# Design review: a minibinder against a bacterial HTH cro/C1-type domain-containing protein

Target, a bacterial HTH cro/C1-type domain-containing protein or one domain of it: MMKKLKNIHPGEILEEEFLKPLNITAYRLAKETQLDQTRISEIIHKKRRITADTALRLARFFGNTPQFWLGLQNDFDIEEERLAIDSELKKIHQLRVI

Starting minibinder, 84 residues: MTEEEAIIRFPIRFVLKGFAVRPIQRYLQKGPVTEEEVEELFEIYSAKYREFYPGAAEIIKKVDFDKLFREELRKLIKKLEAEQ

The two are predicted to dock like this:
């Protein structure tokens, strides 16, 4: 029997795979990235998306690329929207090339 | 384990945990992950690693990156199998 797969919010990755293992508080992250602590808290609690501005700041601090963070957000957004509009997508016919 | 290997393993885990979990879980809904599926996952997510961590290009050359990546991938698959 298939279970509904959990969609993975970028805030979960930020908290569980970066902050906790590195022992970095949300307060310190806000200070180091020059972001409001409220914005970071909202991302962690899955209430706010990661924007390009936030992705650039996180990438600078953690030493990866904004594409990493925006990629997490893109995957989340696509899966959320697919679930919401699946029936409408079925009405769109694929372009046919002769 | 060399210092270069240690430096590479954590970003591999970040990429796999960030991007590969749902694809692996979808495979697991159909049965055990096949070796063909492992190879597909390796090709996709090792490419994403290189895209997301361009600064690692020189370090990758100093290690058996493909081996390290596959080890971390198989660890994640085994963990997710146990959780379903």
């Amino acid at each position: 029997m298939m279970k509904k797969l959990k969609n993975i919010h970028p805030g979960e990755i930020l908290e569980e795979e970066f902050l906790k293992p590195l022992n970095i508080t949300a307060y310190r992250l806000a200070k180091e990235t020059q972001l409001d602590q409220t914005r970071i808290s909202e991302i962690i609690h899955k209430k706010r998306r990661i924007t390009a501005d936030t992705a650039l700041r996180l990438a600078r601090f953690f030493g990866n690329t904004p594409q990493f963070w925006l990629g997490l957000q893109n995957d989340f957004d696509i899966e959320e929207e697919r679930l919401a509009i699946d029936s409408e997508l079925k009405k769109i016919h694929q372009l046919r090339v002769i | 384990m060399t210092e270069e290997e240690a430096i590479i393993r954590f970003p591999i885990r970040f990429v796999l945990k960030g991007f590969a979990v749902r694809p692996i879980q979808r495979y697991l809904q159909k049965g055990p992950v096949t070796e063909e599926e492992v190879e597909e996952l390796f090709e996709i997510y090792s490419a994403k690693y290189r895209e997301f961590y361009p600064g690692a290009a020189e370090i990758i050359k100093k290690v058996d990156f493909d081996k390290l990546f596959r080890e971390e991938l198989r660890k994640l698959i085994k963990k997710l199998e146990a959780e379903q």

The site on the target combined helices and loops. Its helices presented a largely nonpolar surface that included Phe18, Phe68, Gly71 and Leu72, along with the acidic Glu17, Asp75 and Glu79. Its loops contributed Lys3 to Ile8, near the N-terminus, and Gly63 to Thr65.

The starting binder met this site mainly through its first helix, from Phe14 to Gln29. A second patch, made of binder Phe52, Tyr53 and Pro54, lay against the target around Asn64 and Thr65.

All structures and mutation effects described here came from computation, and none was measured in an experiment. Each mutant was built on the current lead, the best design up to that point, and compared with it.

## F19Y

Binder Phe19, in the first helix, rested against target Phe68, Gly71, Leu72 and Asp75. Its mutation to tyrosine came out ahead in the prediction, and the mutant became the current lead.

The ring stayed against target Phe68, Gly71 and Leu72 and gained hydrogen bonds to the backbone of Phe68 and Leu72. Elsewhere, binder Arg22 reached target Ile8, while binder Arg26 lost its salt bridge to target Glu79. The hydroxyl may have helped here by adding a polar anchor while preserving most of the aromatic packing.

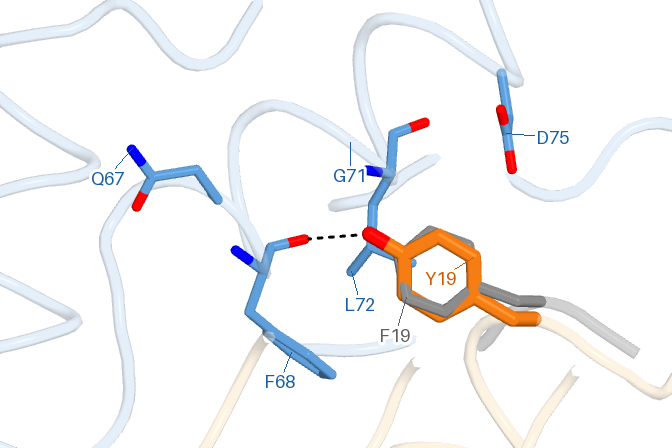
F19Y beside target Gln67, Phe68, Gly71, Leu72 and Asp75, with the old side chain in gray, the new one in orange and target residues in blue. Each close-up shows one of several predicted models, with close polar atoms joined by dashes; only those that persist from model to model count as bonds in the text.

## R22W and F52R

This mutant altered both binder patches. Arg22, in the first helix, had touched target Ile8 and formed a salt bridge with target Glu79. Phe52, in the second helix, had lain against target Gln67 and Phe68, its backbone hydrogen-bonded to target Thr65.

The pair was computed to be strongly unfavorable and was dropped. No reliable binding arrangement emerged. Losing a charge pair while placing a new charge against a nonpolar ring could account for this, but the two effects could not be separated.

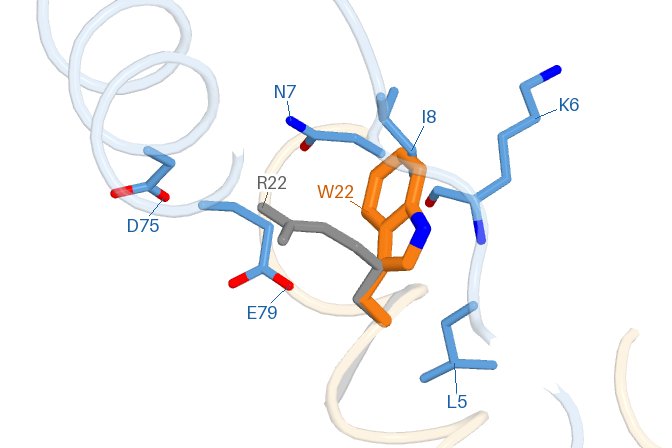
R22W, laid onto the earlier design's pose, with target Leu5, Lys6, Asn7, Ile8, Asp75 and Glu79.

## K17R

Binder Lys17, a first-helix residue salt-bridged to target Glu17, was changed to arginine. The prediction hardly moved, and the current lead kept lysine.

Arginine made the same salt bridge, although binder Arg22 lost contact with target Ile8. Either long, positive side chain seemed able to serve this glutamate.

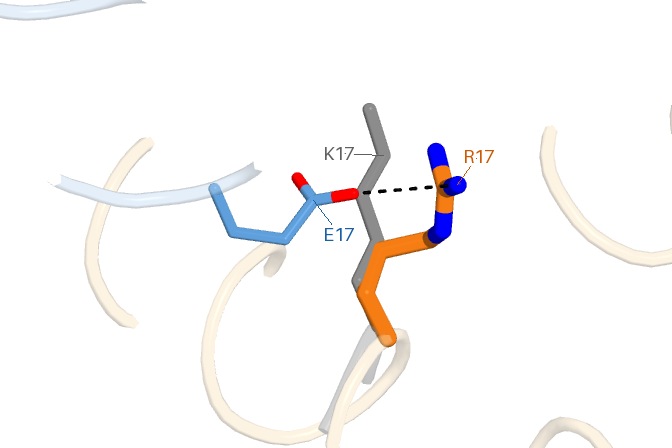
K17R with target Glu17.

## Y53K

Lysine replaced binder Tyr53, a loop residue that had leaned on target Gly63 and Asn64 and hydrogen-bonded to the latter. The mutation was expected to hurt and was not kept.

The lysine only grazed target Gly63. Contacts were also lost between binder Phe14 and target Phe68, and between binder Gln29 and target Met2. A flexible chain probably could not match a flat ring that both covered the loop and held a hydrogen-bonding group in place.

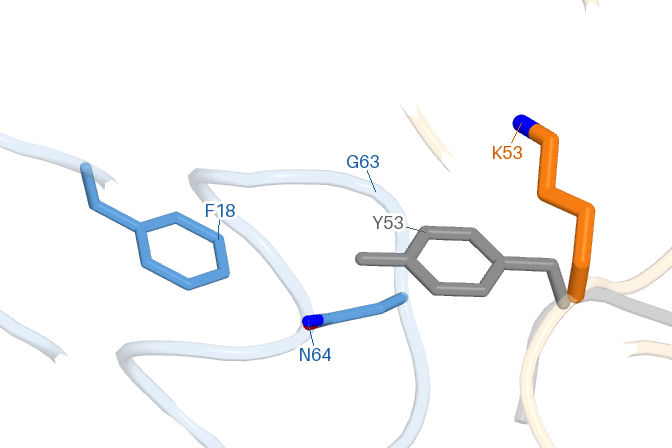
Y53K with target Phe18, Gly63 and Asn64.

## V15M and E51R

Two marginal binder positions changed together: Val15, in the first helix, had brushed target Phe68, and Glu51, in the second, had brushed target Thr65. This mutant came out behind in the prediction and was set aside.

Binder Met15 settled against target Phe68, while Arg51 stayed peripheral. Binder Phe14 lost its own contact with Phe68, and binder Arg22 left target Ile8. The longer methionine may simply have displaced its neighbor, though the charge reversal at position 51 could also have contributed.

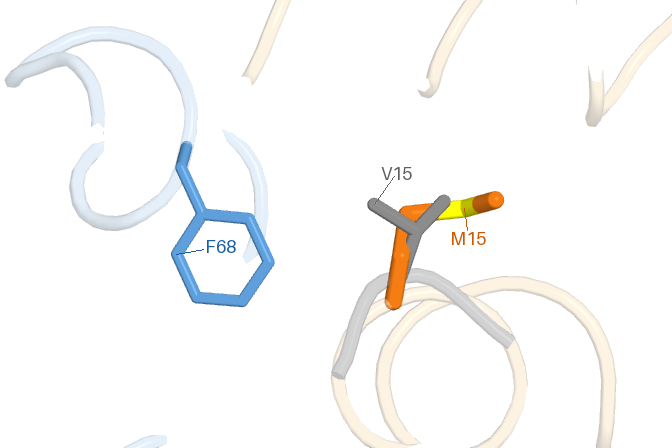
V15M with target Phe68.

## G18Y

Binder Gly18, in the first helix and just within reach of target Ile13 and Leu72, was mutated to tyrosine. The prediction put the mutant far behind, so glycine stayed.

The binder could no longer be placed on the target with confidence. A glycine facing its partner lets a helix approach closely, and there was probably no room for a large ring.

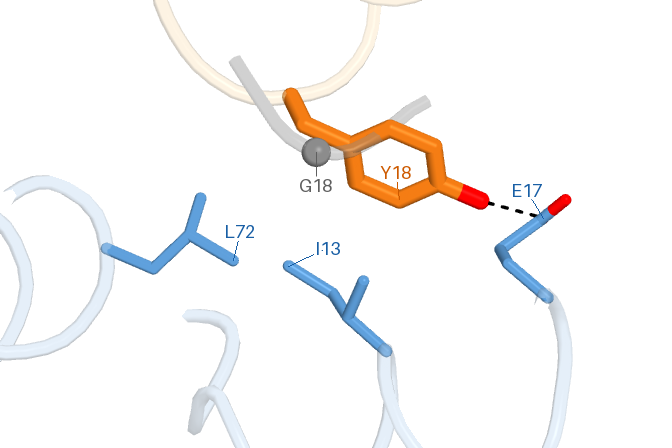
G18Y with target Ile13, Glu17 and Leu72.

## G18A and R22L

Here binder Gly18, lightly touching target Ile13 and Leu72, became alanine, and binder Arg22, in contact with target Ile8 and Glu79, became leucine. The computed result was about level with the current lead, and neither mutation was adopted.

Binder Ala18 fitted against target Ile13 and Phe68, suggesting room for a methyl group. Binder Leu22 met target Leu5, and binder Arg26 took over the salt bridge to target Glu79. That exchange may have offset the loss of Arg22.

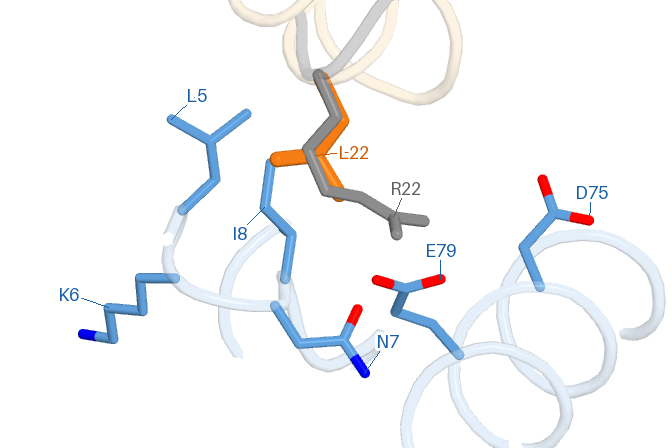
R22L with target Leu5, Lys6, Asn7, Ile8, Asp75 and Glu79.

## Q25P

Proline was introduced at binder Gln25, which lay in the first helix against target Leu5. The change was computed to be unfavorable and was discarded.

Proline still touched Leu5. Binder Arg22, however, gave up target Ile8 and switched its salt bridge from target Glu79 to Asp75, while binder Arg26 paired with Glu79. Proline lacks the backbone NH needed for helical hydrogen bonding, so these shifts may reflect a distorted helix.

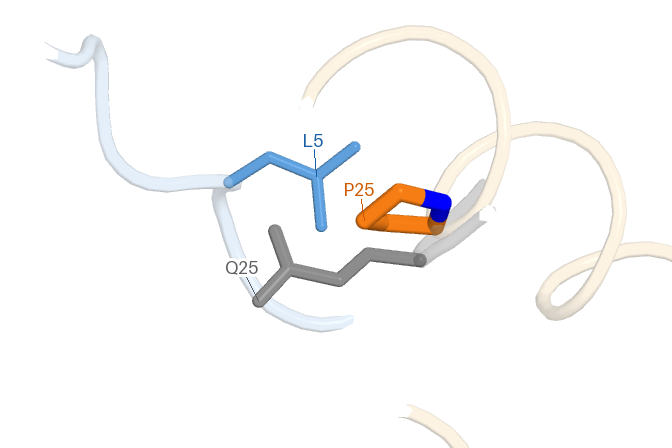
Q25P with target Leu5.

## Q29E and E51T

Binder Gln29, in the first helix, had contacted target Met2 and Leu5 and hydrogen-bonded to the backbone of target Lys3. It became glutamate, while binder Glu51, at the fringe of target Thr65, became threonine. Together the mutations were expected to hurt, and the current lead stood.

The modelled complex was too uncertain to read contacts from. Glutamate cannot donate a hydrogen bond as the glutamine amide can, which offered one explanation, but the threonine's part remained unknown.

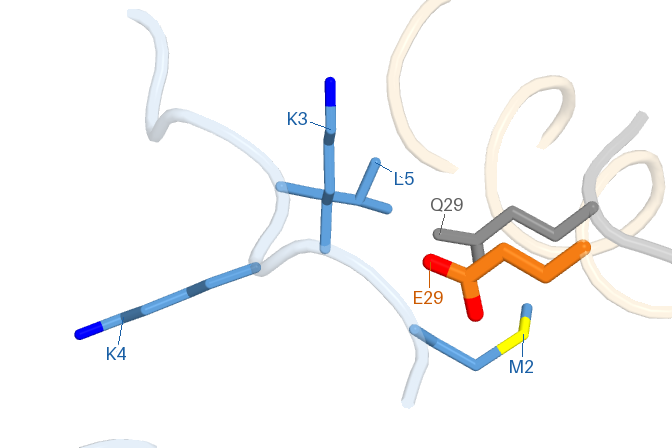
Q29E with target Met2, Lys3, Lys4 and Leu5.

## R26K and F52L

Lysine replaced binder Arg26, which had touched target Leu5 from the first helix. Leucine replaced binder Phe52, which had engaged target Thr65, Gln67 and Phe68. The combination fell far behind in the prediction and went no further.

No dependable placement of the binder was found. Although both mutations preserved broad chemical character, the smaller leucine may have supported the second patch poorly. A cost from the lysine could not be excluded.

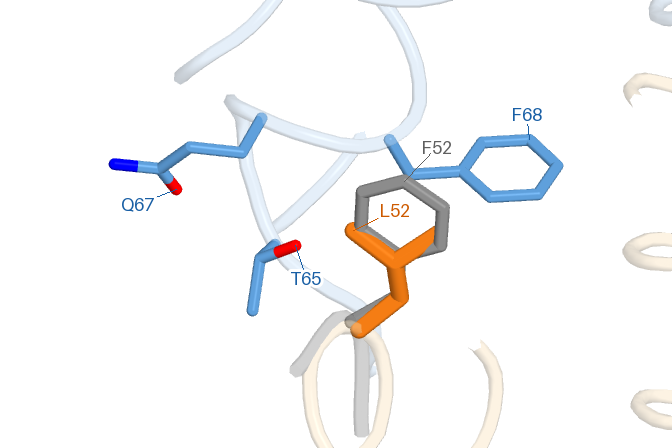
F52L with target Thr65, Gln67 and Phe68.

## R22F

Binder Arg22, which touched target Ile8 and paired with target Glu79, was changed to phenylalanine. The mutation was computed to be roughly neutral, and arginine was retained.

The ring lay against target Leu5 and Glu79, and binder Arg26 again picked up the salt bridge. As in the mutant carrying R22L, a nonpolar residue seemed acceptable here when a nearby arginine could supply the charge.

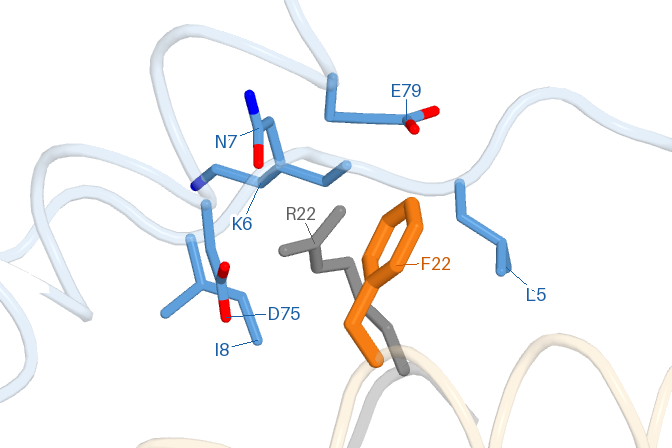
R22F with target Leu5, Lys6, Asn7, Ile8, Asp75 and Glu79.

## F14Q

In the current lead, binder Phe14 projected from the first helix onto target Phe18 and Phe68. Replacing it with glutamine was computed to be strongly favorable, and this mutant took over as the current lead.

Gln14 kept the contact with target Phe18, gave up Phe68 and hydrogen-bonded to the backbone of target Glu17. One helical turn away, binder Phe10 now reached target Pro21 and Leu22. The slimmer side chain may have let this end of the helix seat better, adding a directional bond and extending the nonpolar contact.

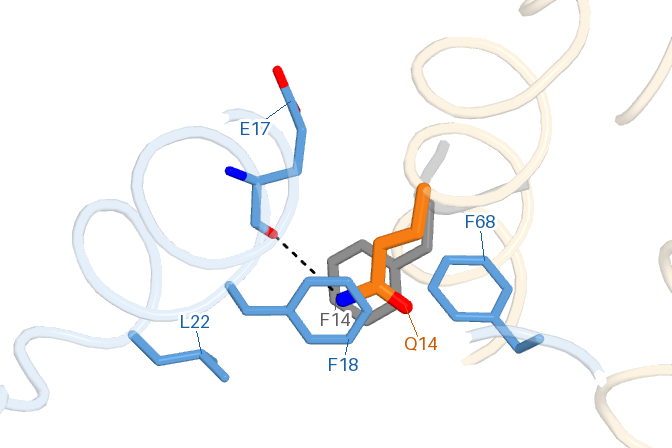
F14Q with target Glu17, Phe18, Leu22 and Phe68.

## K17T

Threonine took the place of binder Lys17, the salt-bridge partner of target Glu17. The mutant came out behind in the prediction and was not carried forward.

Threonine still touched the glutamate but could not pair with its charge. Since arginine had been tolerated here, the missing positive charge was the likeliest cause, perhaps compounded by threonine's weaker preference for helices.

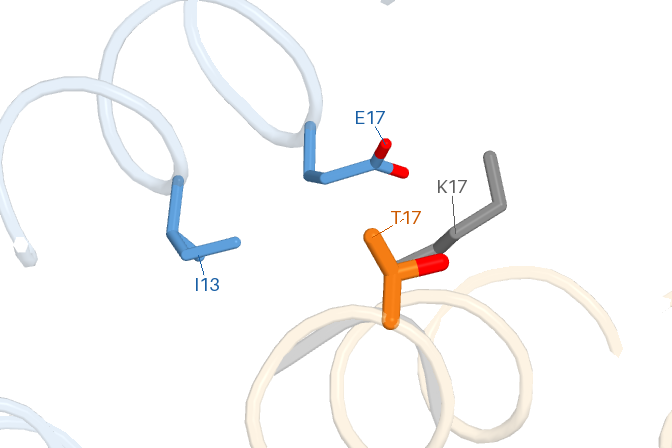
K17T with target Ile13 and Glu17.

## K30R

Binder Lys30, a first-helix residue with no persistent target contact, was mutated to arginine. This made little difference to the prediction, and the current lead was unchanged.

Arginine did not engage the target either, as might be expected of a like-for-like charge swap outside the interface.

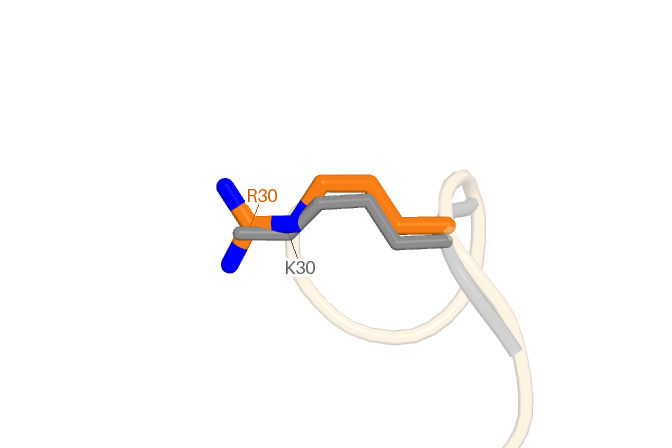
K30R, with no target residue close enough to be drawn.

## Q14I and F52L

Isoleucine replaced binder Gln14, which had touched target Phe18 and bonded to the backbone of target Glu17. Leucine replaced binder Phe52, beside target Thr65, Gln67 and Phe68. The pair was expected to hurt badly and was rejected.

Ile14 contacted target Glu17, Phe18 and Phe68 but made no hydrogen bond. Leu52 still touched target Gln67 and Phe68, and its backbone still bonded to target Thr65, but the backbone-to-backbone bond was gone. Lost hydrogen bonding in both patches was a plausible cause. Both mutants containing F52L fared very poorly, which cast suspicion on it, although it was never tested alone.

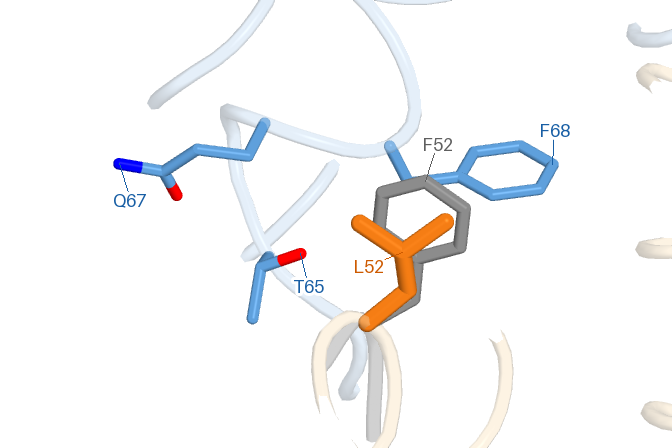
F52L with target Thr65, Gln67 and Phe68.

## F10L and K17R

Two first-helix binder residues changed: Phe10, resting on target Pro21 and Leu22, became leucine, and Lys17, paired with target Glu17, became arginine. The prediction placed this mutant ahead, and both mutations entered the current lead.

Each new residue kept its predecessor's partners, and binder Gln14 gained packing against target Glu17. These similar contacts explained little of the gain. K17R had been neutral earlier, which hinted at a better fit for leucine, but that comparison preceded F14Q and could not settle the credit.

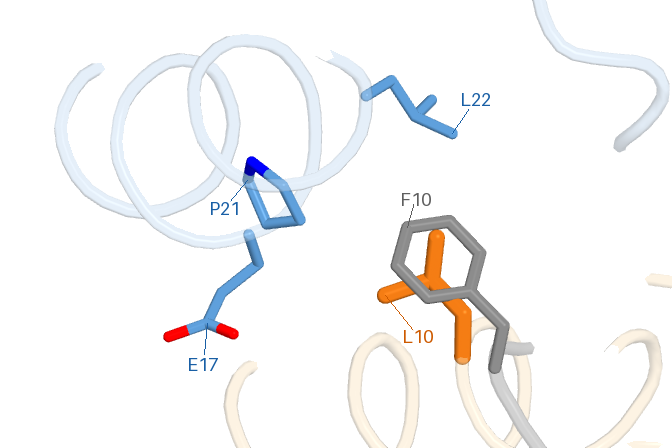
F10L with target Glu17, Pro21 and Leu22.

## Y19F and P23K

Binder Tyr19 lay against target Phe68, Gly71, Leu72 and Asp75, bonding to the backbone of Phe68 and Leu72. It was returned to phenylalanine, while binder Pro23, a first-helix residue without lasting target contact, became lysine. The prediction was essentially a tie, and neither mutation was kept.

Phe19 lost the hydrogen bonds and the contact with target Asp75 but held the remaining packing. Lys23 made no regular contact with the target. Removing a helical proline brought no evident benefit in this pairing.

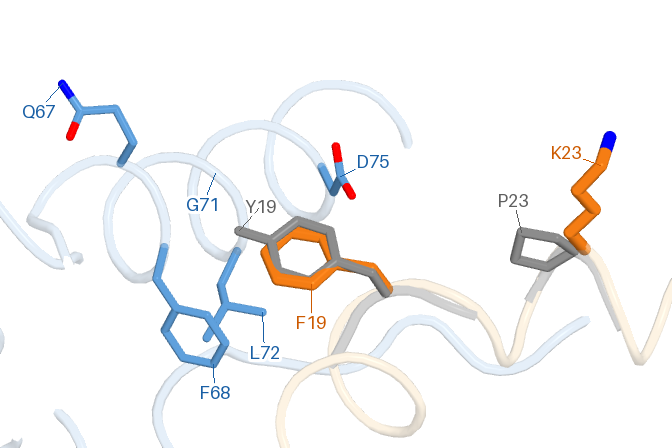
The Y19F and P23K mutant with target Gln67, Phe68, Gly71, Leu72 and Asp75.

## Y19F

This mutant removed only the hydroxyl of binder Tyr19, which had bonded to the backbone of target Phe68 and Leu72. The effect was computed to be about neutral, and tyrosine remained.

The ring again covered target Phe68, Gly71 and Leu72. The result implied that P23K had not been masking a large loss. It also suggested that the hydroxyl, helpful in the starting design, mattered less after the changes at binder positions 10, 14 and 17, though the contacts did not show why.

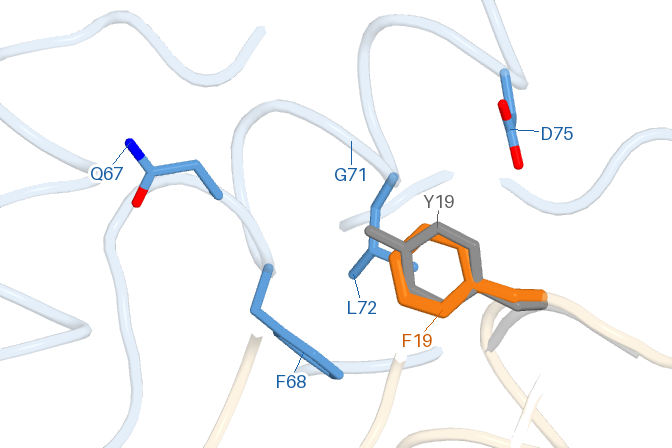
Y19F with target Gln67, Phe68, Gly71, Leu72 and Asp75.

## The final design: F10L, F14Q, K17R and F19Y

The best design overall: MTEEEAIIRLPIRQVLRGYAVRPIQRYLQKGPVTEEEVEELFEIYSAKYREFYPGAAEIIKKVDFDKLFREELRKLIKKLEAEQ

It came out far ahead of the starting binder in the prediction, and its interface was modelled with confidence. F14Q had been the largest step. In the final model, binder Arg22 and Arg26 both formed salt bridges with target Glu79, and Arg22 also hydrogen-bonded to the backbone of target Leu5 and Lys6.

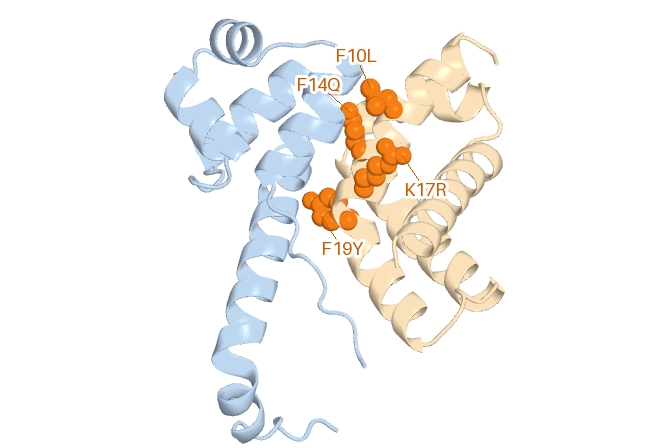
The whole final complex, with the target in pale blue, the binder in pale orange and side chains that differ from the start as orange spheres.

## What this target wants from a binder

The predictions favored a helix that combined nonpolar packing with hydrogen bonds to the target's backbone. Binder position 14 did best with glutamine, bonded to target Glu17, even though its other neighbors were aromatic. Position 10 suited a nonpolar residue against target Pro21 and Leu22, with leucine in the best design. Position 19 suited an aromatic ring over target Phe68, Gly71 and Leu72, where tyrosine was at least as good as phenylalanine.

The predictions also favored positive charge opposite the target's acids: lysine or arginine at binder position 17 for Glu17, and an arginine at 22 or 26 for Glu79. In the second patch, the best designs kept binder Phe52 and Tyr53, with their hydrogen bonds to target Thr65 and Asn64.

The binder changes to avoid, on these predictions, were a bulky residue at 18, proline at 25, a short uncharged residue at 17 and lysine at 53. Replacing Phe52 or making Gln29 acidic also looked risky, though that evidence came only from double mutants.